# Side-chain preferences of a nanobody against a DUF433 protein

The target is a bacterial DUF433 domain-containing protein.

Target sequence: MSSAETTERVPIHTDADGVVRVASTRVTLDTIVAAFDAGATAEEIAQQYPSVALADVYSVITYYLRHQSDVCAYLQKRQQQAATVRQENERRFPPSGVRERLLARRR

Starting nanobody, numbered sequentially along the chain: EVQLLESGGGLVQPGGSLRLSCAASGFTFSGYAMSWVRQAPGKGPEWVSGINRVSLYTYYADSVKGRFTISRDNSKNTLYLQMNSLRAEDTAVYYCAKANYTGSGVTIAYRGQGTLVTVSS

Backbone model:
């Protein structure tokens, strides 16, 4: 009996500007990782970014989990390249609405 | 269910240091990015720092970069903020915050009482 081995490429590519994107979409690796680290399921991510197939979301999450040092080093480099934009926007998340302030005072 | 309990604040002189802690419970701490948010008297909340779930990627507001260090110990369900070279403008209530996915993006949520840091001569 012979065993079958398969390989499957991670559906990411690096564009001309050095930005890693998912499959043939404009969705970045950064986006998938940030959503996953905030507790999103792959299904929720695929719903939000319908241009990305669910299987590709799972593949990118798996890649992140297995290569955390490499992915995090890449994301750190991305943060440094975007420093001017972040300095202008001290609030890293979109400006909160009344809902976020209510959550902050809920105790 | 989600509980975030901040501690370590106090009164310090300019140039001093403090280390804040946040004990987390009611969720799988190691599965989430975490942040510190502060609110100075009479001002709206300001994001200070964030850290990914495994401590390899840290973020800082420009106002604290180089002076504050965020860290976490997933085995103790605890988030930390080491604050050095404190300035009067760092005076605020500091809150521990958990990243949440809302289906339209990532938000942060803070629920604890916070811990007061007062920097005064």
């Amino acid at each position: 009996m012979s065993s079958a081995e398969t390989t499957e490429r991670v559906p990411i590519h690096t564009d001309a500007d050095g930005v890693v994107r998912v499959a043939s979409t404009r969705v970045t690796l950064d986006t998938i990782v940030a959503a996953f680290d905030a507790g999103a399921t792959a299904e929720e991510i695929a719903q939000q970014y319908p241009s990305v197939a669910l299987a590709d979301v799972y593949s990118v999450i798996t890649y992140y989990l297995r290569h955390q040092s490499d992915v995090c080093a890449y994301l750190q480099k991305r943060q440094q390249q975007a420093a001017t934009v972040r300095q202008e926007n001290e609030r890293r998340f979109p400006p909160s609405g009344v809902r976020e302030r209510l959550l902050a005072r809920r105790r | 269910e989600v509980q975030l309990l901040e501690s370590g604040g106090g009164l310090v002189q300019p140039g001093g240091s403090l280390r804040l802690s946040c004990a987390a419970s009611g969720f799988t701490f190691s599965g989430y990015a975490m942040s510190w948010v502060r609110q100075a008297p009479g001002k709206g909340p300001e994001w200070v720092s964030g850290i990914n779930r495994v401590s390899l990627y840290t973020y800082y507001a420009d106002s604290v970069k180089g002076r504050f260090t965020i860290s976490r110990d997933n085995s103790k369900n605890t988030l930390y903020l080491q604050m050095n070279s404190l300035r009067a403008e760092d005076t605020a209530v500091y809150y521990c915050a958990k990243a949440n996915y809302t289906g339209s993006g990532v938000t942060i949520a803070y629920r604890g009482q916070g811990t007061l840091v007062t920097v005064s001569s």

All structures and binding outcomes described here are computational predictions, not measurements.

## The CDR loops around target residues 35 to 49

Relative to the starting design, which is the first parent, Y32F+Y110H weakens the predicted association with the target. In the parent, Y32 of CDR1 rests against target A38 and G39, while Y110 of CDR3 meets target A104. The mutant cannot be placed reliably on the target. Either the lost hydroxyl at 32 or the smaller, more polar ring at 110 could be responsible, and the parent is retained.

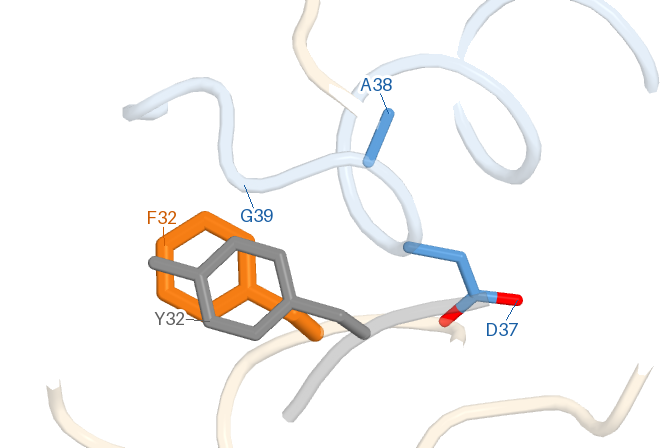
Y32F beside target D37, A38 and G39, with the old side chain in gray, the new one in orange and target residues in blue. In every panel, a dashed line is a polar contact in that particular model; the text counts only contacts that most of the models share.

Introducing R53Y into the binder sharply lowers its predicted affinity. R53, in CDR2, lies against target F36 and D37 and forms a salt bridge with the latter, whereas the tyrosine mutant has no dependable binding mode. Tyrosine offers a broad packing surface but no positive charge, which suggests that pairing with the aspartate matters more than bulk.

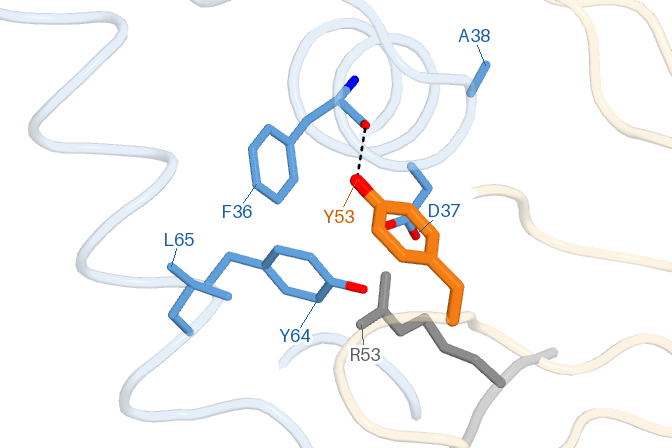
R53Y with target F36, D37, A38, Y64 and L65.

The predicted affinity of the Y101F+I108F mutant, set against the parent, comes out ahead. In CDR3, F101 keeps the tyrosine's backbone hydrogen bond to target A38 and its packing against A35, A40 and E44, but trades packing on A38 for Q48 and Y49. Binder residue 108 leaves target F93 and only grazes R101, L102 and L103. As the nanobody shifts, its N52 gains a hydrogen bond to target Y64, its G103 backbone gains one to target Q48, and its Y57 loses one to the backbone of target L75. The benefit may arise from this wider rearrangement and cannot be assigned to either mutation. Both are carried into the new parent.

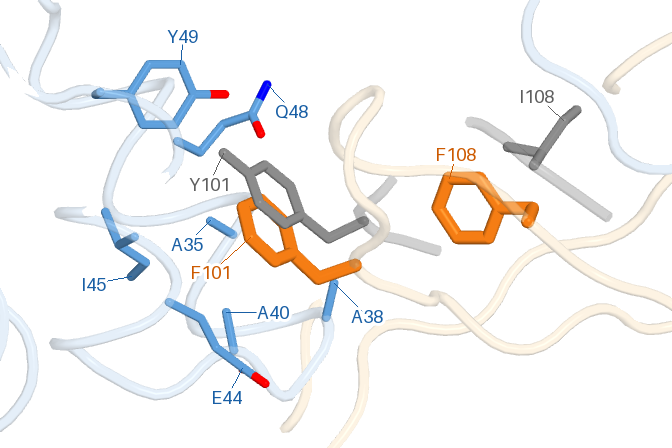
Y101F+I108F with target A35, A38, A40, E44, Q48 and Y49.

Relative to this parent, R53H+Y57H greatly weakens the modelled association. Both positions belong to CDR2, where R53 supplies the salt bridge to target D37 and Y57 lies along a target helix at C72, L75, Q76 and Q79. No credible complex emerges for the mutant. Histidine is shorter than either residue and mostly neutral, so it plausibly falls short in both roles, although the effects are not separated.

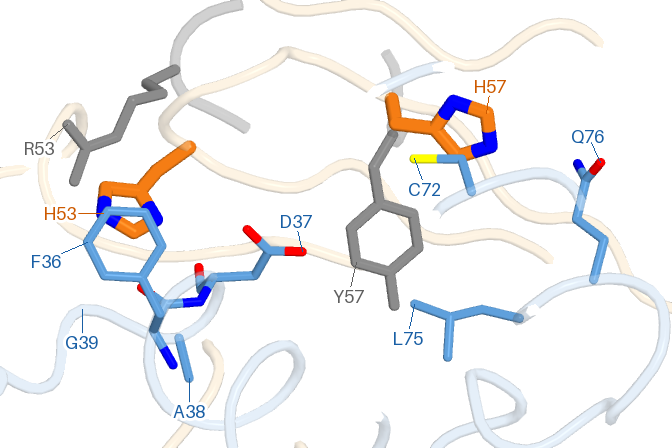
R53H+Y57H with target F36, D37, C72, L75 and Q76.

Introducing N100V into CDR3 keeps the predicted affinity about level. The binder shifts, but valine, like asparagine, makes only glancing contact with target A38. A nonpolar side chain apparently finds little to bury against here, and the mutation is not carried forward.

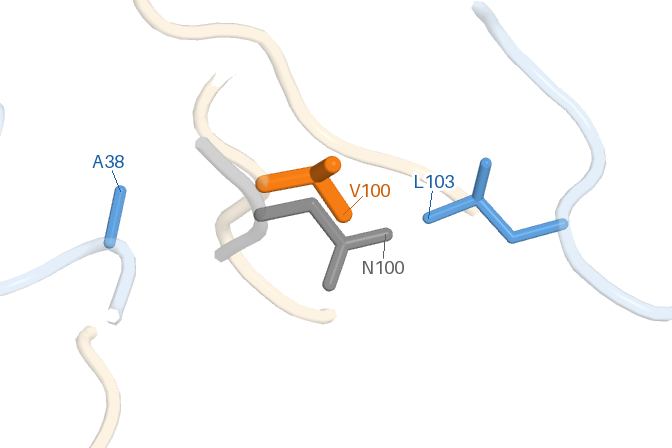
N100V with target A38 and L103.

The computed affinity of the R53Y mutant, now made in the parent carrying F101 and F108, comes out far behind. The arginine in this background still touches target F36 and pairs with D37, and its replacement again leaves the binder without a reliable placement. The same result in two backgrounds supports the inference that this charge pair anchors CDR2.

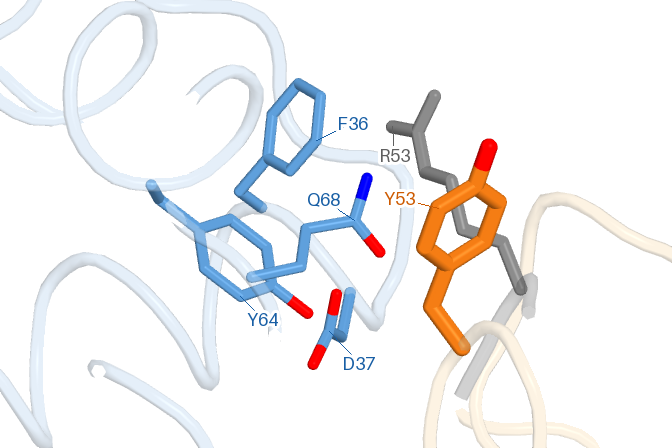
R53Y with target F36, D37, Y64 and Q68.

Relative to the parent, G31E+A99Y severely weakens the predicted association. G31 of CDR1 brushes target D37 and A99 of CDR3 sits against target A38, but the mutant's contacts are too uncertain to describe. Glutamate would bring a negative charge near the aspartate, and tyrosine would put a large ring where a methyl group fits. Repulsion, crowding or both could account for the loss.

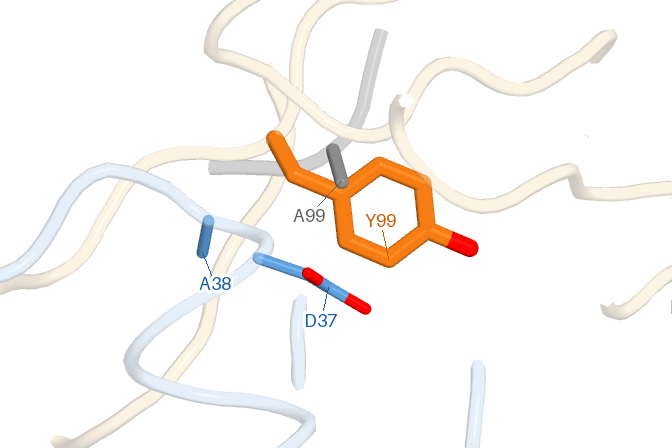
A99Y beside target D37 and A38.

Introducing N52D+Y110S lowers the expected affinity by a wide margin. In the parent, N52 of CDR2 is hydrogen bonded to target Y64 and Y110 leans on target R105. The mutant yields no trustworthy pose. Aspartate lacks the amide's hydrogen bond donor and adds a charge in the vicinity of target D37, while serine gives up the aromatic surface at 110. Either change might be costly.

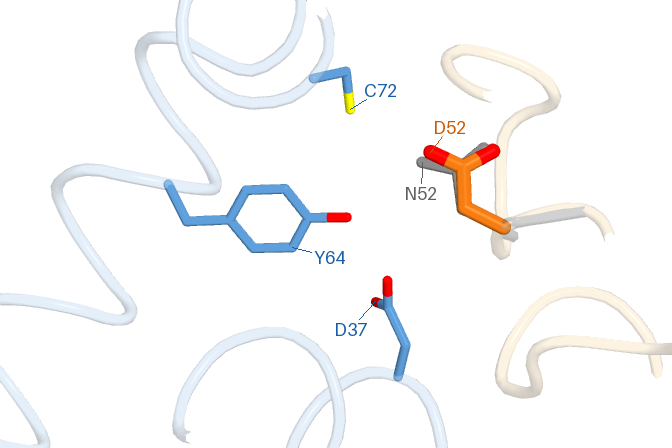
N52D, laid onto the parent's pose, with target D37, Y64 and C72.

The predicted affinity of the N100S mutant comes out ahead of the parent's. Serine only skims target A38, as asparagine does, and in the shifted pose binder Y57 loses its contact with target Q79. These contacts do not explain the gain. Since valine is neutral at this position, one possibility is that a smaller polar residue suits the conformation of CDR3. The mutant becomes the parent.

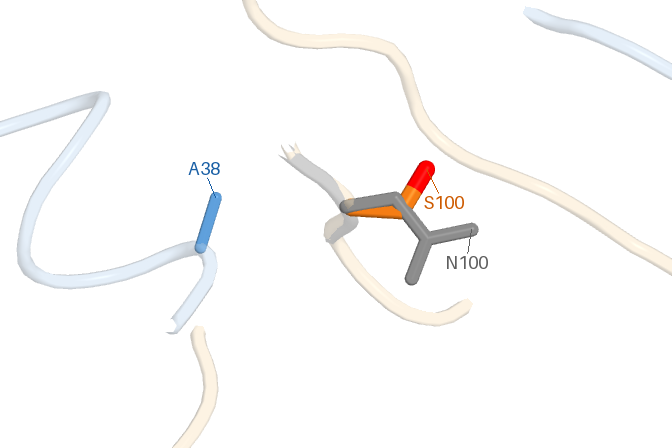
N100S beside target A38, with the old binder laid onto the new pose.

## The target helix at 72 to 80 and the CDR3 contacts

Relative to the parent, Y59V+F101Y strengthens the predicted association. In CDR2, Y59 contacts target Q80, whereas the smaller valine meets Q79. The restored Y101 keeps target A35, A40 and E44, gives up Q48 and Y49, and engages A38 through both packing and a backbone hydrogen bond. The pose moves, returning binder Y57 to target Q79, while binder G103 loses its bond to target Q48 and binder V106 its contact with target A35. Position 101 has now changed in both directions within improved mutants, so no preference for its hydroxyl can be inferred, nor is Y59V isolated. Both mutations pass into the parent.

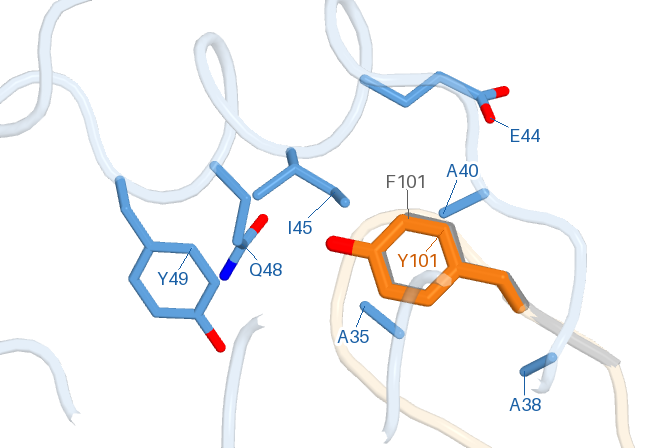
F101Y with target A35, A38, A40, E44, Q48 and Y49, the old binder laid onto the new pose.

Introducing Y57H+Y110H lowers the modelled affinity. H57 retains target C72, L75 and Q76 and adds a hydrogen bond to Q76, but no longer reaches Q79. The parent's Y110 lies across target L103, A104 and R105, with backbone hydrogen bonds to A104 and R106, whereas H110 holds no persistent contact. The binder also shifts, bringing its A33 against target D37. The new contacts seem not to repay the loss along the target strand, though either histidine may contribute.

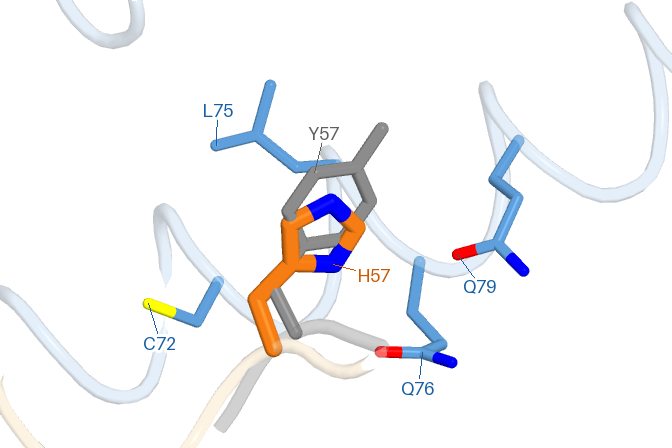
Y57H with target C72, L75, Q76 and Q79.

The predicted affinity of the Y57R+S100D mutant falls far behind that of the parent. Y57 normally covers target C72, L75, Q76 and Q79, and S100 lightly touches target A38 and R106. With both replaced, no convincing complex is obtained. A flexible, charged arginine may fit the partly nonpolar helix face poorly, and aspartate may disturb CDR3, but their shares are unknown.

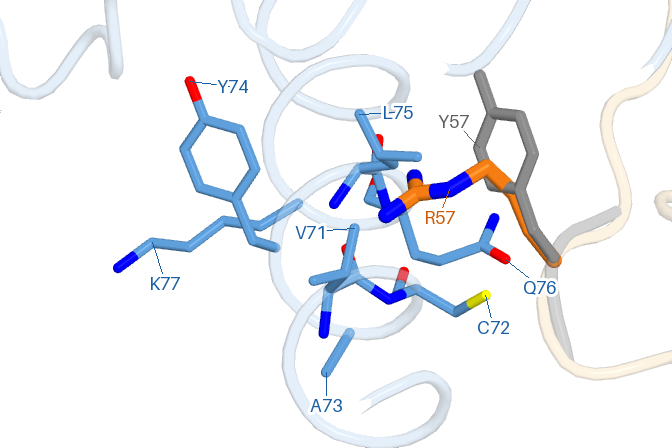
Y57R, laid onto the parent's pose, with target residues V71 to K77.

## CDR3 between target A38 and the C-terminal strand

Relative to the parent, V106I+F108I leaves the predicted association essentially unaltered. I106 keeps the valine's contacts with target A34 and A38 and adds A35. I108 preserves the backbone hydrogen bonds to target L102 and A104 and also packs against L103. Elsewhere, binder A33 meets target D37 and the binder S104 backbone bonds to target Q48. These additional contacts bring no clear advantage, and the parent stands.

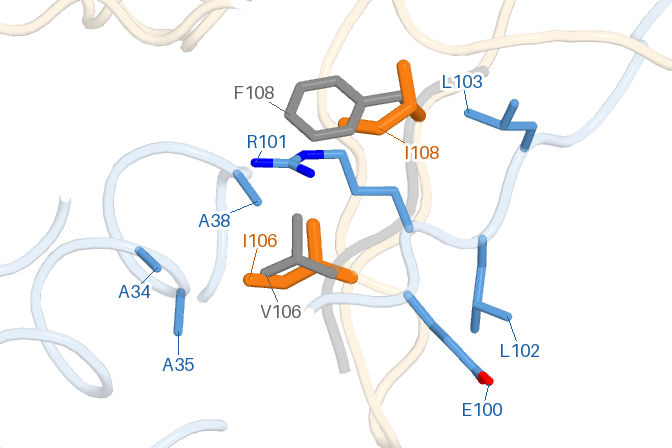
V106I+F108I with target A34, A35, A38, R101, L102 and L103.

Introducing V106D+F108I drastically lowers the predicted affinity. In a shifted pose, D106 loses target A34 and A38, I108 loses the backbone pairing with target L102 and A104, and neither finds a stable alternative. Binder A99 also parts from target A38. A carboxylate is costly to bury against alanines, which cannot replace its bonds to water, and this may displace the adjoining loop.

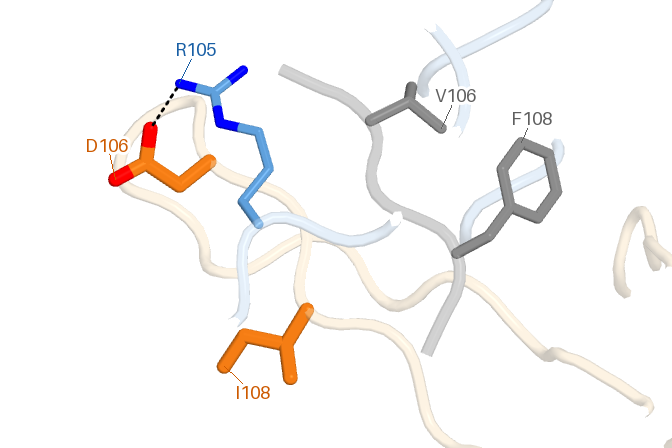
V106D+F108I with target R105, the old binder laid onto the new pose.

The computed affinity of the single F108I mutant comes out even with the parent's. Isoleucine maintains the backbone bonds to target L102 and A104 and adds packing against R101 and L103, while binder V106 gains target A35. Main-chain pairing thus appears to matter more than the choice between these hydrophobic side chains. The result also points to V106D as the damaging mutation in the preceding mutant. The parent keeps F108.

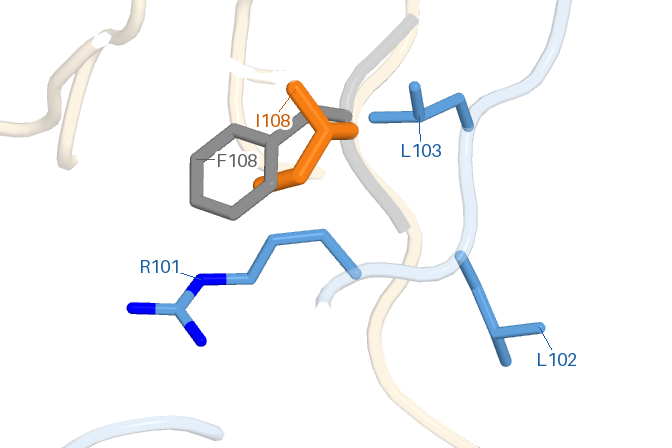
F108I with target R101, L102 and L103.

## CDR1 and the flanking helix and strand contacts

Relative to the parent, Y32H+L56F weakens the predicted association. H32 touches target A38 and G39 just as tyrosine does. In CDR2, F56 retains the leucine's contact with target C72 but exchanges Q68 for S69. Such modest changes do not clearly explain the result. Histidine may cover the small nonpolar patch less well, or the rigid phenyl ring may sit less comfortably on the helix.

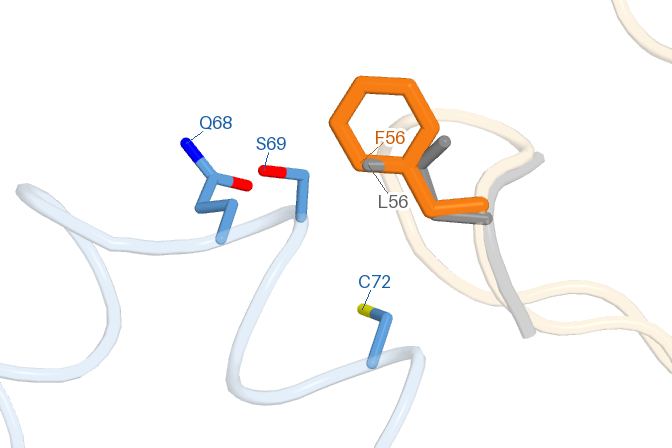
L56F with target Q68, S69 and C72.

Introducing A33K+Y110S greatly lowers the expected affinity. In CDR1, K33 keeps the alanine's backbone hydrogen bond to target D37 and packs against that residue, yet forms no salt bridge. The pose shifts, and S110 retains neither the tyrosine's packing on target L103 to R105 nor its backbone bonds to A104 and R106. Detachment from the strand is a plausible cause, although a penalty from the long lysine cannot be excluded. Neither mutation is kept.

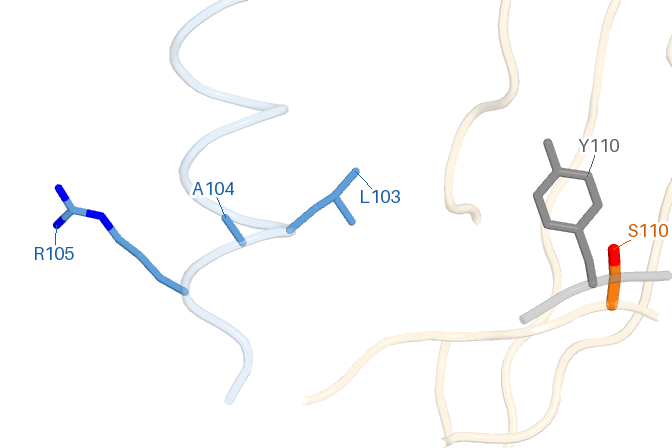
Y110S with target L103, A104 and R105.

## The interface as a whole

The best design is the parent established by Y59V+F101Y. Because position 101 has returned to tyrosine, it differs from the start by Y59V+N100S+I108F. Its predicted binding is far better than that of the starting nanobody, and its interface is modelled with moderate confidence.

Final sequence: EVQLLESGGGLVQPGGSLRLSCAASGFTFSGYAMSWVRQAPGKGPEWVSGINRVSLYTVYADSVKGRFTISRDNSKNTLYLQMNSLRAEDTAVYYCAKASYTGSGVTFAYRGQGTLVTVSS

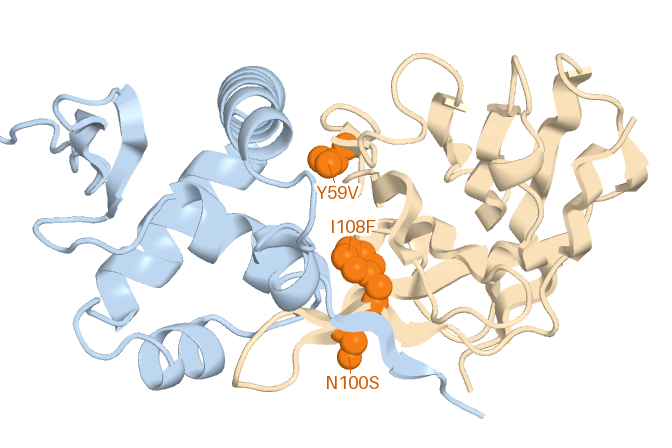
The final complex, with the target in pale blue, the binder in pale orange and the side chains that differ from the start as orange spheres.

The predictions favor a binder that engages three parts of this target. Around target D37 and A38, the clearest requirement is arginine at binder position 53, paired with the aspartate. Binder A33 and Y101 add backbone hydrogen bonds, and Y32, A99 and V106 cover the alanine-rich surface. Position 101 accommodates tyrosine or phenylalanine, and position 106 valine or isoleucine. Serine is preferred at 100, the only gain traced to a single mutation, despite its minimal contact.

Along the target helices from Y64 to Q79, the favored CDR2 presents a neutral amide at 52, leucine at 56 and tyrosine at 57, accompanied by valine at 59, although the evidence for each comes from double mutants. At the target strand from L102 to R105, the models favor backbone pairing with CDR3, with phenylalanine or isoleucine at binder position 108 and tyrosine at 110, while framework V37, P45 and W47 pack around target L103.

The predictions argue most directly against replacing binder R53 or placing an acidic residue at 106. With less certainty about the individual mutation, they also disfavor new charges at 31, 33, 52, 57 and 100, added bulk at 56 and 99, and the substitutions examined for the tyrosines at 32, 57 and 110.